# A minibinder for RimM, examined one candidate at a time

The target is RimM, the ribosome maturation factor, from Bacteroidales; it helps the small ribosomal subunit mature. The sequence used may be a single domain of it.

Target sequence: MIKPQEVIKIGKVTKTHGVSGELSCIFINDIFGDDDAPYLVADIDGIFVPFFIEEYRFKSDVTALIKFEDIDDTDSAKLLLGRELYFPVKYITDSEPLNYGEGILGYKIYSAEKLIGTIEGVDDSTANVLFSVITESGEELLIPAVDDFVETIDDEKKEILMNLPEGLLDI

The site centers on strand residues I44 and I47 to F52, a largely hydrophobic stretch. Around it lie the loop residues M1, I2, D45, E69, D70 and D72, several of them acidic, and the helix residues S76 and L79.

The binder is a 64-residue minibinder that meets this site mainly with its helices 2 and 3.

Starting binder sequence: MPVSEEERREVLEEAERYREEQGMSRNLASLQEQMETAPDEEDLARARRVFLLFVELRERRRRR

Backbone model:
């Protein structure tokens, strides 16, 4: 069995992409990308399950499209939808600390042409993944990390344009 | 709940038959390894369920 100390959390599957089983993923660090592994790990029904990678490509500093072996259509891709992704620690090189904030951290969120704040954390302690967004006043907002809210990701400016429901921003 | 040697053997024999029928699969091989090292009956059953899910996914692919 894969033990919790043998893996490290790197992100989450956010949506299906296309009809051939590709999955869009958001990352909270730069471990995947700086280091290669033959598989990533997900928690399925209370166990850590390896999913071997066929192909992947980064869409941004913090997002990628990943195709896993045996995940070949939208129905099978739903097995991973919304699940946390883990990286096997045995493939991590010793060159850098794991806490370099290279993933989605530091991105600015905009909604309705208004700066909401900066992503400083990802809360995935529940089934609903939340961005911890710090406003200019220093307040913390928890914003759902759901694909339906994301319109545009600009990696050059490190900005995310979201369509957030009005009730979510009642501050 | 600890896993009996007989129960583990039966599950692993089932997994080996599927792997022989399915051909090379890194996902199936990895899940079989997880069944070999499962610490209790619940984890063995969970790993078996996921293994059989991958068998089903691969069978659908062949029938397309």
């Amino acid at each position: 069995m894969i033990k919790p100390q043998e893996v490290i959390k790197i992100g989450k599957v956010t949506k299906t992409h296309g009809v051939s089983g590709e999955l869009s993923c958001i990352f909270i660090n730069d471990i995947f990308g700086d280091d290669d592994a033959p598989y990533l790990v997900a928690d399925i029904d209370g166990i850590f399950v390896p999913f071997f990678i066929e192909e992947y490509r980064f869409k941004s500093d913090v997002t990628a499209l990943i195709k896993f072996e045996d995940i070949d259509d939208t129905d099978s891709a739903k097995l991973l939808l919304g699940r946390e992704l883990y990286f096997p620690v045995k493939y991590i090189t010793d060159s850098e600390p794991l806490n370099y904030g290279e993933g989605i951290l530091g991105y600015k969120i905009y909604s309705a042409e208004k700066l909401i704040g900066t992503i400083e954390g990802v809360d995935d302690s529940t089934a609903n993944v939340l961005f911890s967004v710090i406003t200019e006043s220093g307040e913390e907002l928890l914003i759902p990390a759901v694909d339906d809210f994301v319109e545009t990701i600009d990696d050059e400016k490190k900005e995310i344009l979201m369509n957030l429901p009005e009730g979510l921003l009642d501050i | 709940m600890p896993v009996s040697e007989e129960e583990r053997r039966e599950v692993l024999e089932e997994a080996e038959r599927y792997r022989e029928e399915q051909g090379m699969s890194r996902n199936l091989a990895s899940l079989q390894e997880q069944m070999e090292t499962a610490p209790d009956e619940e984890d063995l059953a969970r790993a078996r369920r996921v293994f059989l899910l991958f068998v089903e996914l691969r069978e659908r692919r062949r029938r397309r």

At the start, binder V50, L53, F54 and L57 supply nonpolar contacts from helix 3, while binder arginines face target acids. Every structure and every binding outcome here is computed; none has been measured. Each candidate is compared with the running best, which at first is the starting binder.

1. Q: Choose one label for the paired replacements R49->N and R58->P, both in binder helix 3: beneficial, detrimental, or neutral.
A: Detrimental, by prediction; the starting binder stays the running best. Binder R49 forms a salt bridge with target D45, and binder R58 lies against target D70 and forms a salt bridge with it. The model settles on no reliable placement for the candidate, so its new contacts can't be read. A likely reason is that both replacements give up a positive charge facing an acid. The pair doesn't show which loss matters more.

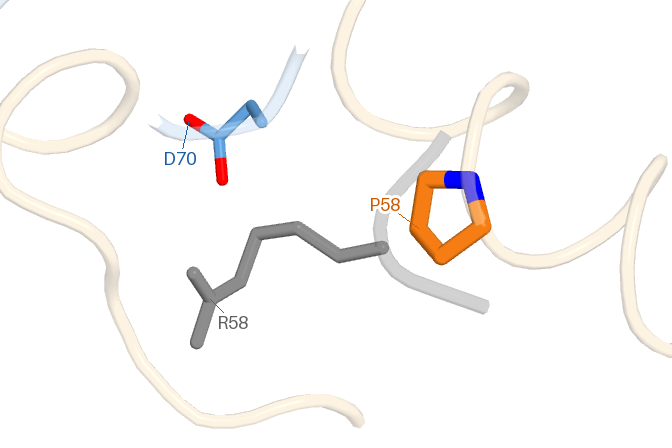
Binder R58->P beside target D70, with the old side chain gray, the new one orange and the target blue. Throughout, dashed lines are the polar contacts of just the one model drawn; only those that persist from model to model count as bonds in the text.

2. Q: How would predicted binding to the target shift if the binder took on V11->I in helix 1 and L57->A in helix 3?
A: It would probably weaken, and by a lot; neither replacement is kept. Binder V11 has no steady contact with the target, whereas binder L57 rests against target S76. The modelled pose is too uncertain to show what replaces that contact. Alanine is much smaller than leucine, so lost bulk at 57 may contribute, though the two replacements are not tested apart.

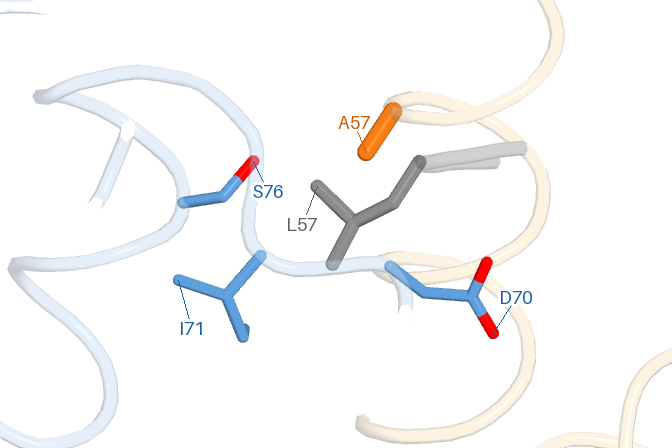
Binder L57->A near target D70, I71 and S76.

3. Q: We are deciding which designs to keep, so should the variant with A38->V, in a loop, and V50->A, in helix 3, be expected to bind worse than the running best?
A: No, about the same is predicted, and the running best is unchanged. Binder residue 38 only grazes target M1 before and after. Binder V50 touches target I44 and V49; the smaller A50 keeps only V49. Elsewhere, binder L31 and Q34 lose contacts, while R26 gains hydrogen bonds and N27 comes to rest on target F52. Perhaps these gains offset the losses.

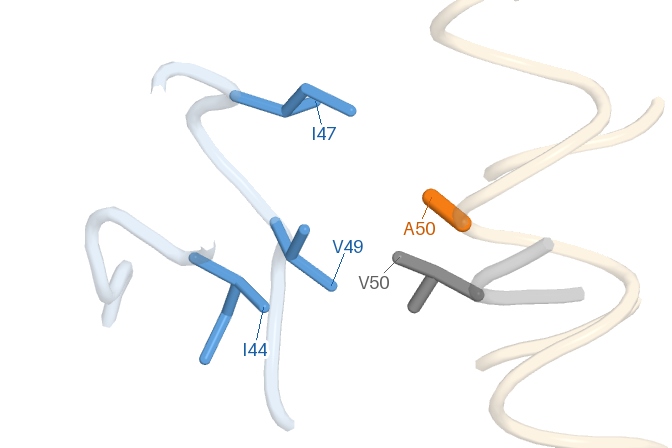
Binder V50->A near target I44, I47 and V49.

4. Q: Can you tell me whether predicted binding gets worse or better with A38->I, in the loop, and R61->A, in helix 3?
A: Better, most likely, and this candidate becomes the running best. Binder A38 merely grazes target M1, while I38 rests firmly against it. Binder R61 has a salt bridge with target D72, which A61 gives up. Binder S30 gains contact with target F52 and F54 with V49, while Q34 loses its hydrogen bond to the backbone of F48. The larger nonpolar side chain at 38 plausibly helps, but the pair leaves the credit shared.

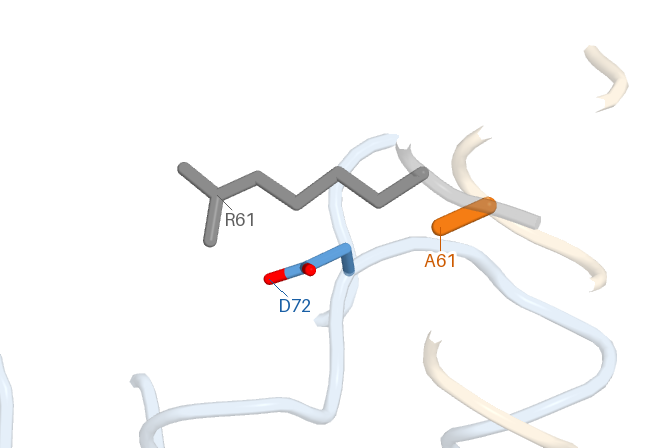
Binder R61->A beside target D72.

5. Q: Choose one label for R58->I and A61->P, both in helix 3: beneficial, detrimental, or neutral.
A: Detrimental is the prediction, so both are dropped. Binder R58 touches target D70 and forms a salt bridge with it; I58 still touches D70 but has no charge to pair with it. Binder A61 has only a slight contact with target D72, and P61 has none that lasts. The lost charge at 58 is a reasonable suspect, with proline's effect at 61 unresolved.

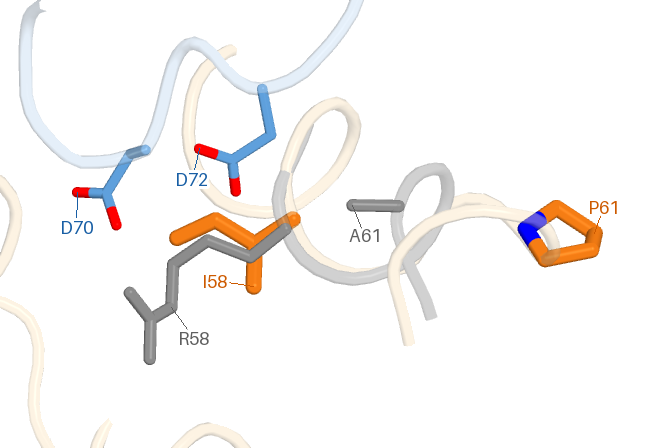
Binder R58->I and A61->P near target D70 and D72.

6. Q: How would predicted binding shift with R26->K, in helix 2, and R64->M, in the C-terminal loop?
A: It would likely weaken greatly; the running best stands. Binder R26 rests against target F52 and forms a salt bridge with E69. Binder R64 has a salt bridge with target D73. Lysine keeps the positive charge at 26 and methionine removes it at 64. With no dependable pose for the candidate, the contacts don't explain how the loss is divided.

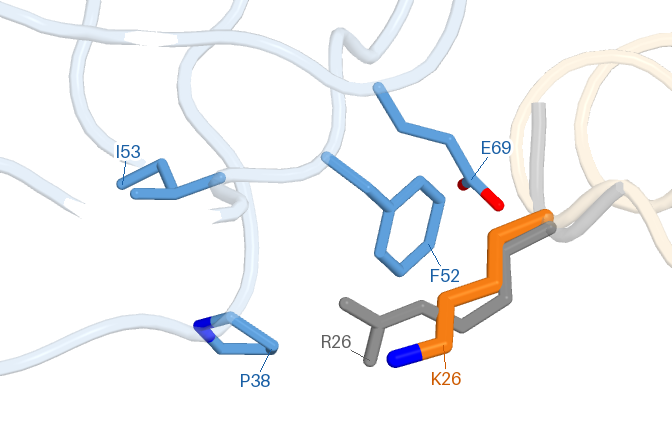
Binder R26->K near target P38, F52, I53 and E69.

7. Q: We are choosing what to keep, so should the variant with R26->K and S30->N, both in helix 2, be expected to bind worse than the running best?
A: Yes, much worse, according to the prediction, and it is set aside. Binder R26 has the F52 contact and E69 salt bridge just described, and binder S30 also touches target F52. The new contacts can't be read with confidence. Asparagine is larger than serine, which may suit the space beside F52 poorly. R26->K now appears in two poor candidates, but each time with a partner.

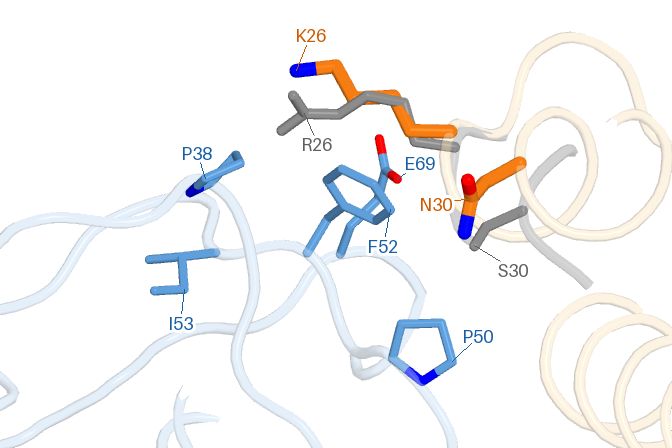
Binder R26->K and S30->N near target P38, P50, F52, I53 and E69.

8. Q: Can you tell me whether predicted binding gets worse or better with S25->I, in a loop, and F54->Y, in helix 3?
A: Worse, most likely, and by a wide margin; neither is carried forward. Binder S25 hydrogen-bonds to target D70, and binder F54 rests against target V49, F51 and D70. The model gives no trustworthy replacement contacts. Isoleucine's side chain can't form the hydrogen bond that serine's can, which may be part of the cost. Tyrosine stays aromatic but adds a polar group, and its share is unknown.

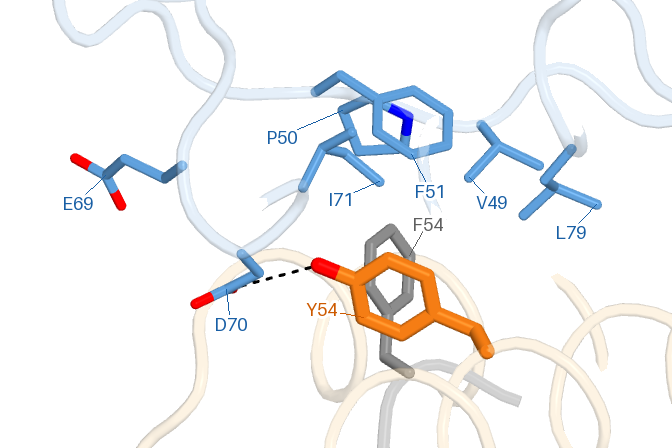
Binder F54->Y near target V49, P50, F51, E69, D70, I71 and L79.

9. Q: Choose one label for T37->K, in helix 2, and A61->F, in helix 3: beneficial, detrimental, or neutral.
A: Strongly detrimental, by prediction; the running best remains. Before the change, binder T37 has only a light contact with target M1, and binder A61 an equally light one with D72. So little contact at either position doesn't explain so large a loss, and the candidate's own pose is unclear. Both new side chains are much larger, so crowding is possible.

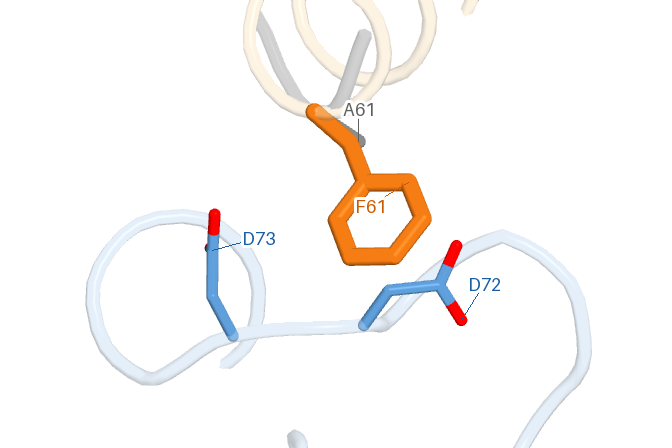
Binder A61->F near target D72 and D73.

10. Q: How would predicted binding shift if the binder took on N27->A, in helix 2, and V50->L, in helix 3?
A: It would probably weaken severely, so the pair is rejected. Binder N27 hydrogen-bonds to the backbone of target F52 and E69 and to D70, and also rests on F52. Binder V50 touches target I44 and V49. No reliable new contacts emerge. Alanine's side chain can't make N27's hydrogen bonds, a plausible source of loss, while leucine's part stays open.

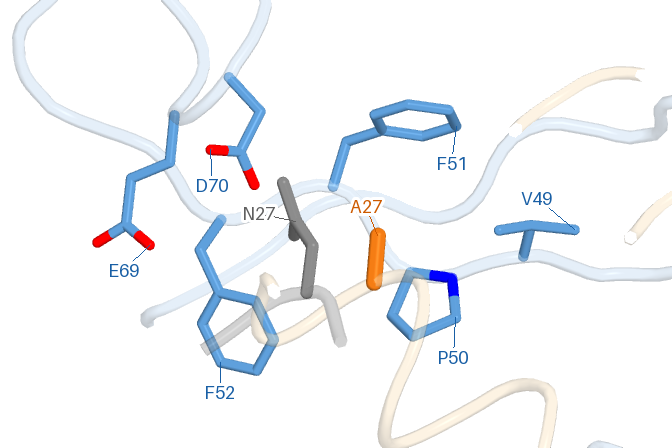
Binder N27->A near target V49, P50, F51, F52, E69 and D70.

11. Q: We are deciding what to keep, so should the variant with D43->M and R58->K, both in helix 3, be expected to bind worse than the running best?
A: No, about the same, the model suggests, and the running best is retained. Binder residue 43 touches target M1 and I47 either way. K58 keeps both the contact and the salt bridge with target D70, while binder F54 loses its contact with D70. Keeping a positive charge at 58 probably helps this candidate hold level.

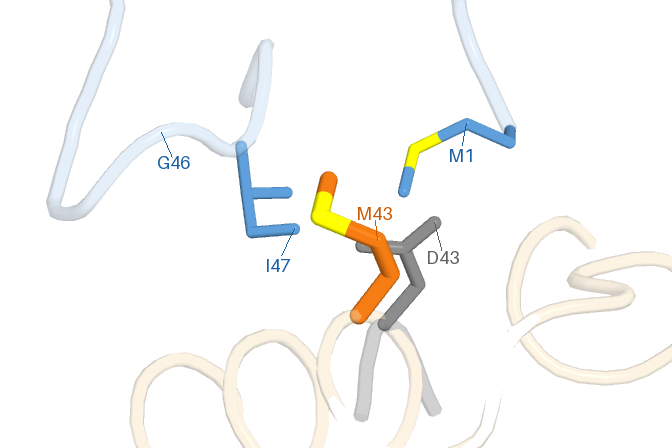
Binder D43->M near target M1, G46 and I47.

12. Q: Can you tell me whether predicted binding gets worse or better with Q34->M, in helix 2, and L53->W, in helix 3?
A: Better, most likely, and both replacements enter the running best. Binder Q34 touches target M1 and I2 and hydrogen-bonds to the backbone of I2; M34 gives these up and rests on P50. Binder L53 touches target L79, and W53 reaches both F51 and L79. Binder F54 loses V49. Greater nonpolar surface may explain the gain, without showing which replacement contributes more.

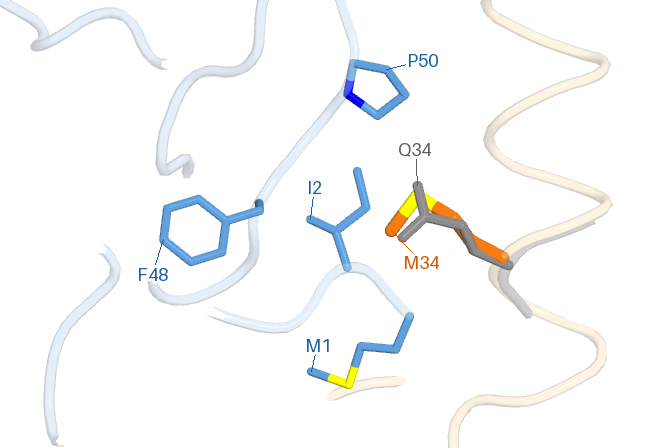
Binder Q34->M near target M1, I2, F48 and P50.

13. Q: Choose one label for M34->K, in helix 2, and V50->A, in helix 3: beneficial, detrimental, or neutral.
A: Detrimental, with a large predicted loss; M34 and V50 stay. Binder M34 rests on target P50, and binder V50 on I44 and V49. The new pose is unsettled. A charged lysine seems a poor match for nonpolar P50. V50->A comes out level in an earlier candidate, but the background and partner differ, so the blame can't be assigned.

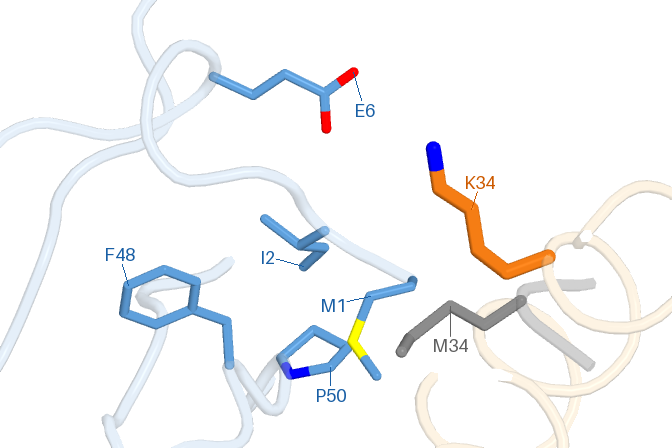
Binder M34->K near target M1, I2, E6, F48 and P50.

14. Q: How would predicted binding shift with R46->Y and R58->Y, both in helix 3?
A: It would likely weaken by a large amount, and neither is adopted. Binder R46 hydrogen-bonds to the backbone of target D45 and touches I47; binder R58 touches D70 and forms a salt bridge with it. The candidate's contacts can't be trusted. Two positive charges disappear near acidic residues, a likely but unseparated cause.

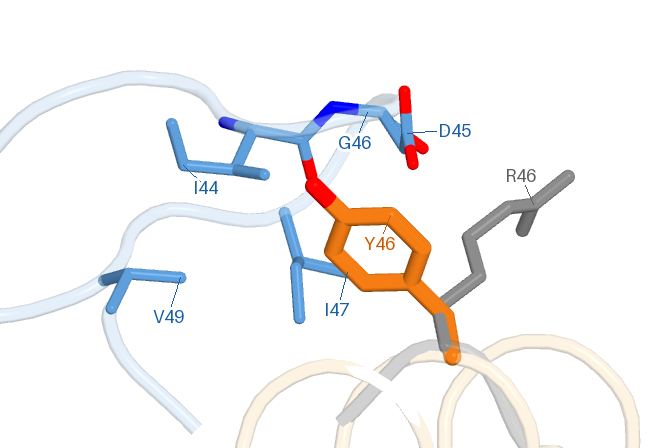
Binder R46->Y, laid onto the earlier design's pose, near target I44, D45, G46, I47 and V49.

15. Q: We are choosing designs to keep, so should the variant with S25->K, in a loop, and F54->H, in helix 3, be expected to bind worse than the running best?
A: Yes, far worse, by prediction, and the running best doesn't change. Binder S25 hydrogen-bonds to target D70; binder F54 rests against F51 and D70. No clear contacts replace them. Histidine is more polar than phenylalanine, which may suit F51 less well, but the lysine at 25 could also be responsible.

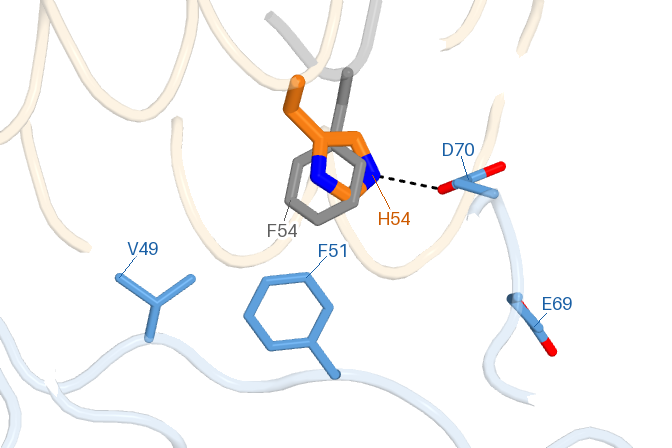
Binder F54->H near target V49, F51, E69 and D70.

16. Q: Can you tell me whether predicted binding gets worse or better with V50->M and E56->D, both in helix 3?
A: Better, most likely, and the pair joins the running best. Binder V50 touches target I44 and V49; M50 keeps both and adds F51 and L79. Binder residue 56 has no steady contact before or after. Binder W53 also gains I71 and S76, while R26 loses a contact with E69. Methionine's longer nonpolar side chain plausibly helps, though E56->D isn't tested alone.

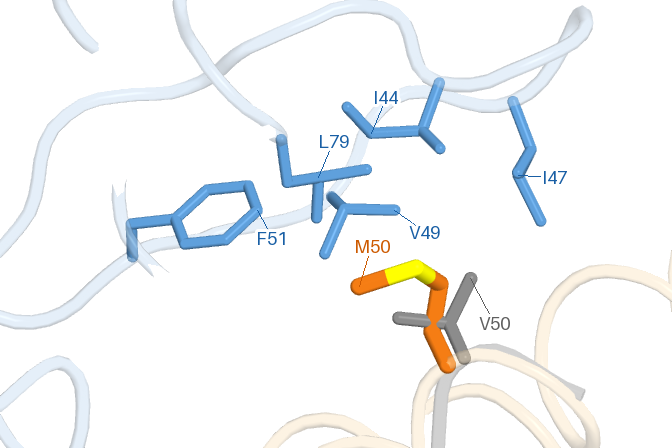
Binder V50->M near target I44, I47, V49, F51 and L79.

17. Q: Choose one label for M24->N, in a loop, and R46->K, in helix 3: beneficial, detrimental, or neutral.
A: Beneficial, by prediction, and both are carried forward. Binder residue 24 has no steady target contact in either form. K46 keeps the hydrogen bond to the backbone of target D45 and the contact with I47, and adds contact with D45 itself. Retained positive charge suits this acidic neighbor, but the contacts don't fully explain the gain.

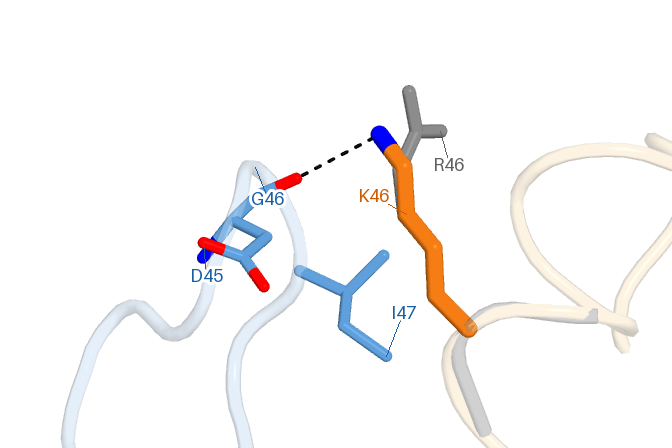
Binder R46->K near target D45, G46 and I47.

This last candidate is the overall best, predicted to bind far better than the starting binder. It carries M24->N, Q34->M, A38->I, R46->K, V50->M, L53->W, E56->D and R61->A.

Final binder sequence: MPVSEEERREVLEEAERYREEQGNSRNLASLQEMMETIPDEEDLAKARRMFLWFVDLRERARRR

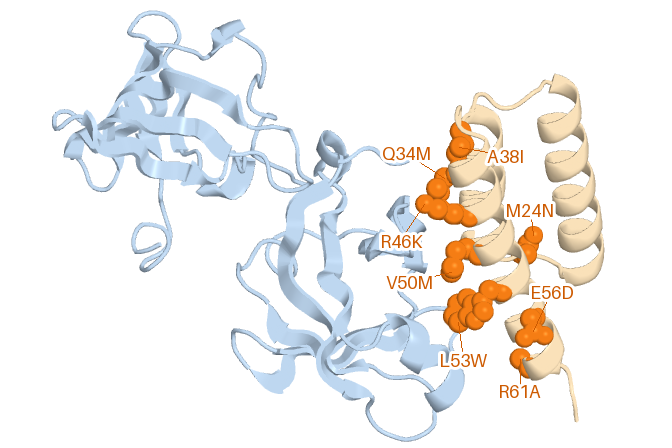
The whole final complex, with the target pale blue, the binder pale orange and the side chains changed from the start shown as orange spheres.

What does this target want from a binder? The predictions favor nonpolar side chains against its hydrophobic strand and nearby helix: methionine at binder 50, tryptophan at 53, and phenylalanine kept at 54. They also favor methionine at 34, near target I2 and P50, and isoleucine at 38, against M1. Leucine at 57 looks worth keeping.

Around that core, the predictions favor a positive charge at binder 46 and 58, near target D45 and D70. Lysine is tolerated at both, but not evidently at 26, where arginine looks the safer choice beside F52 and E69. Binder N27 and S25 are best left in place for their hydrogen bonds. Not every charge is essential: R61->A appears in an improved candidate despite losing a salt bridge.

What is best avoided? Uncharged replacements at 58, lysine at 34, and polar variants of F54 all appear in weaker candidates, as do proline and phenylalanine at 61. Because every candidate combines two replacements, these are cautions, not isolated effects. Position 50 shows why: alanine there comes out level in one pairing and far worse in another.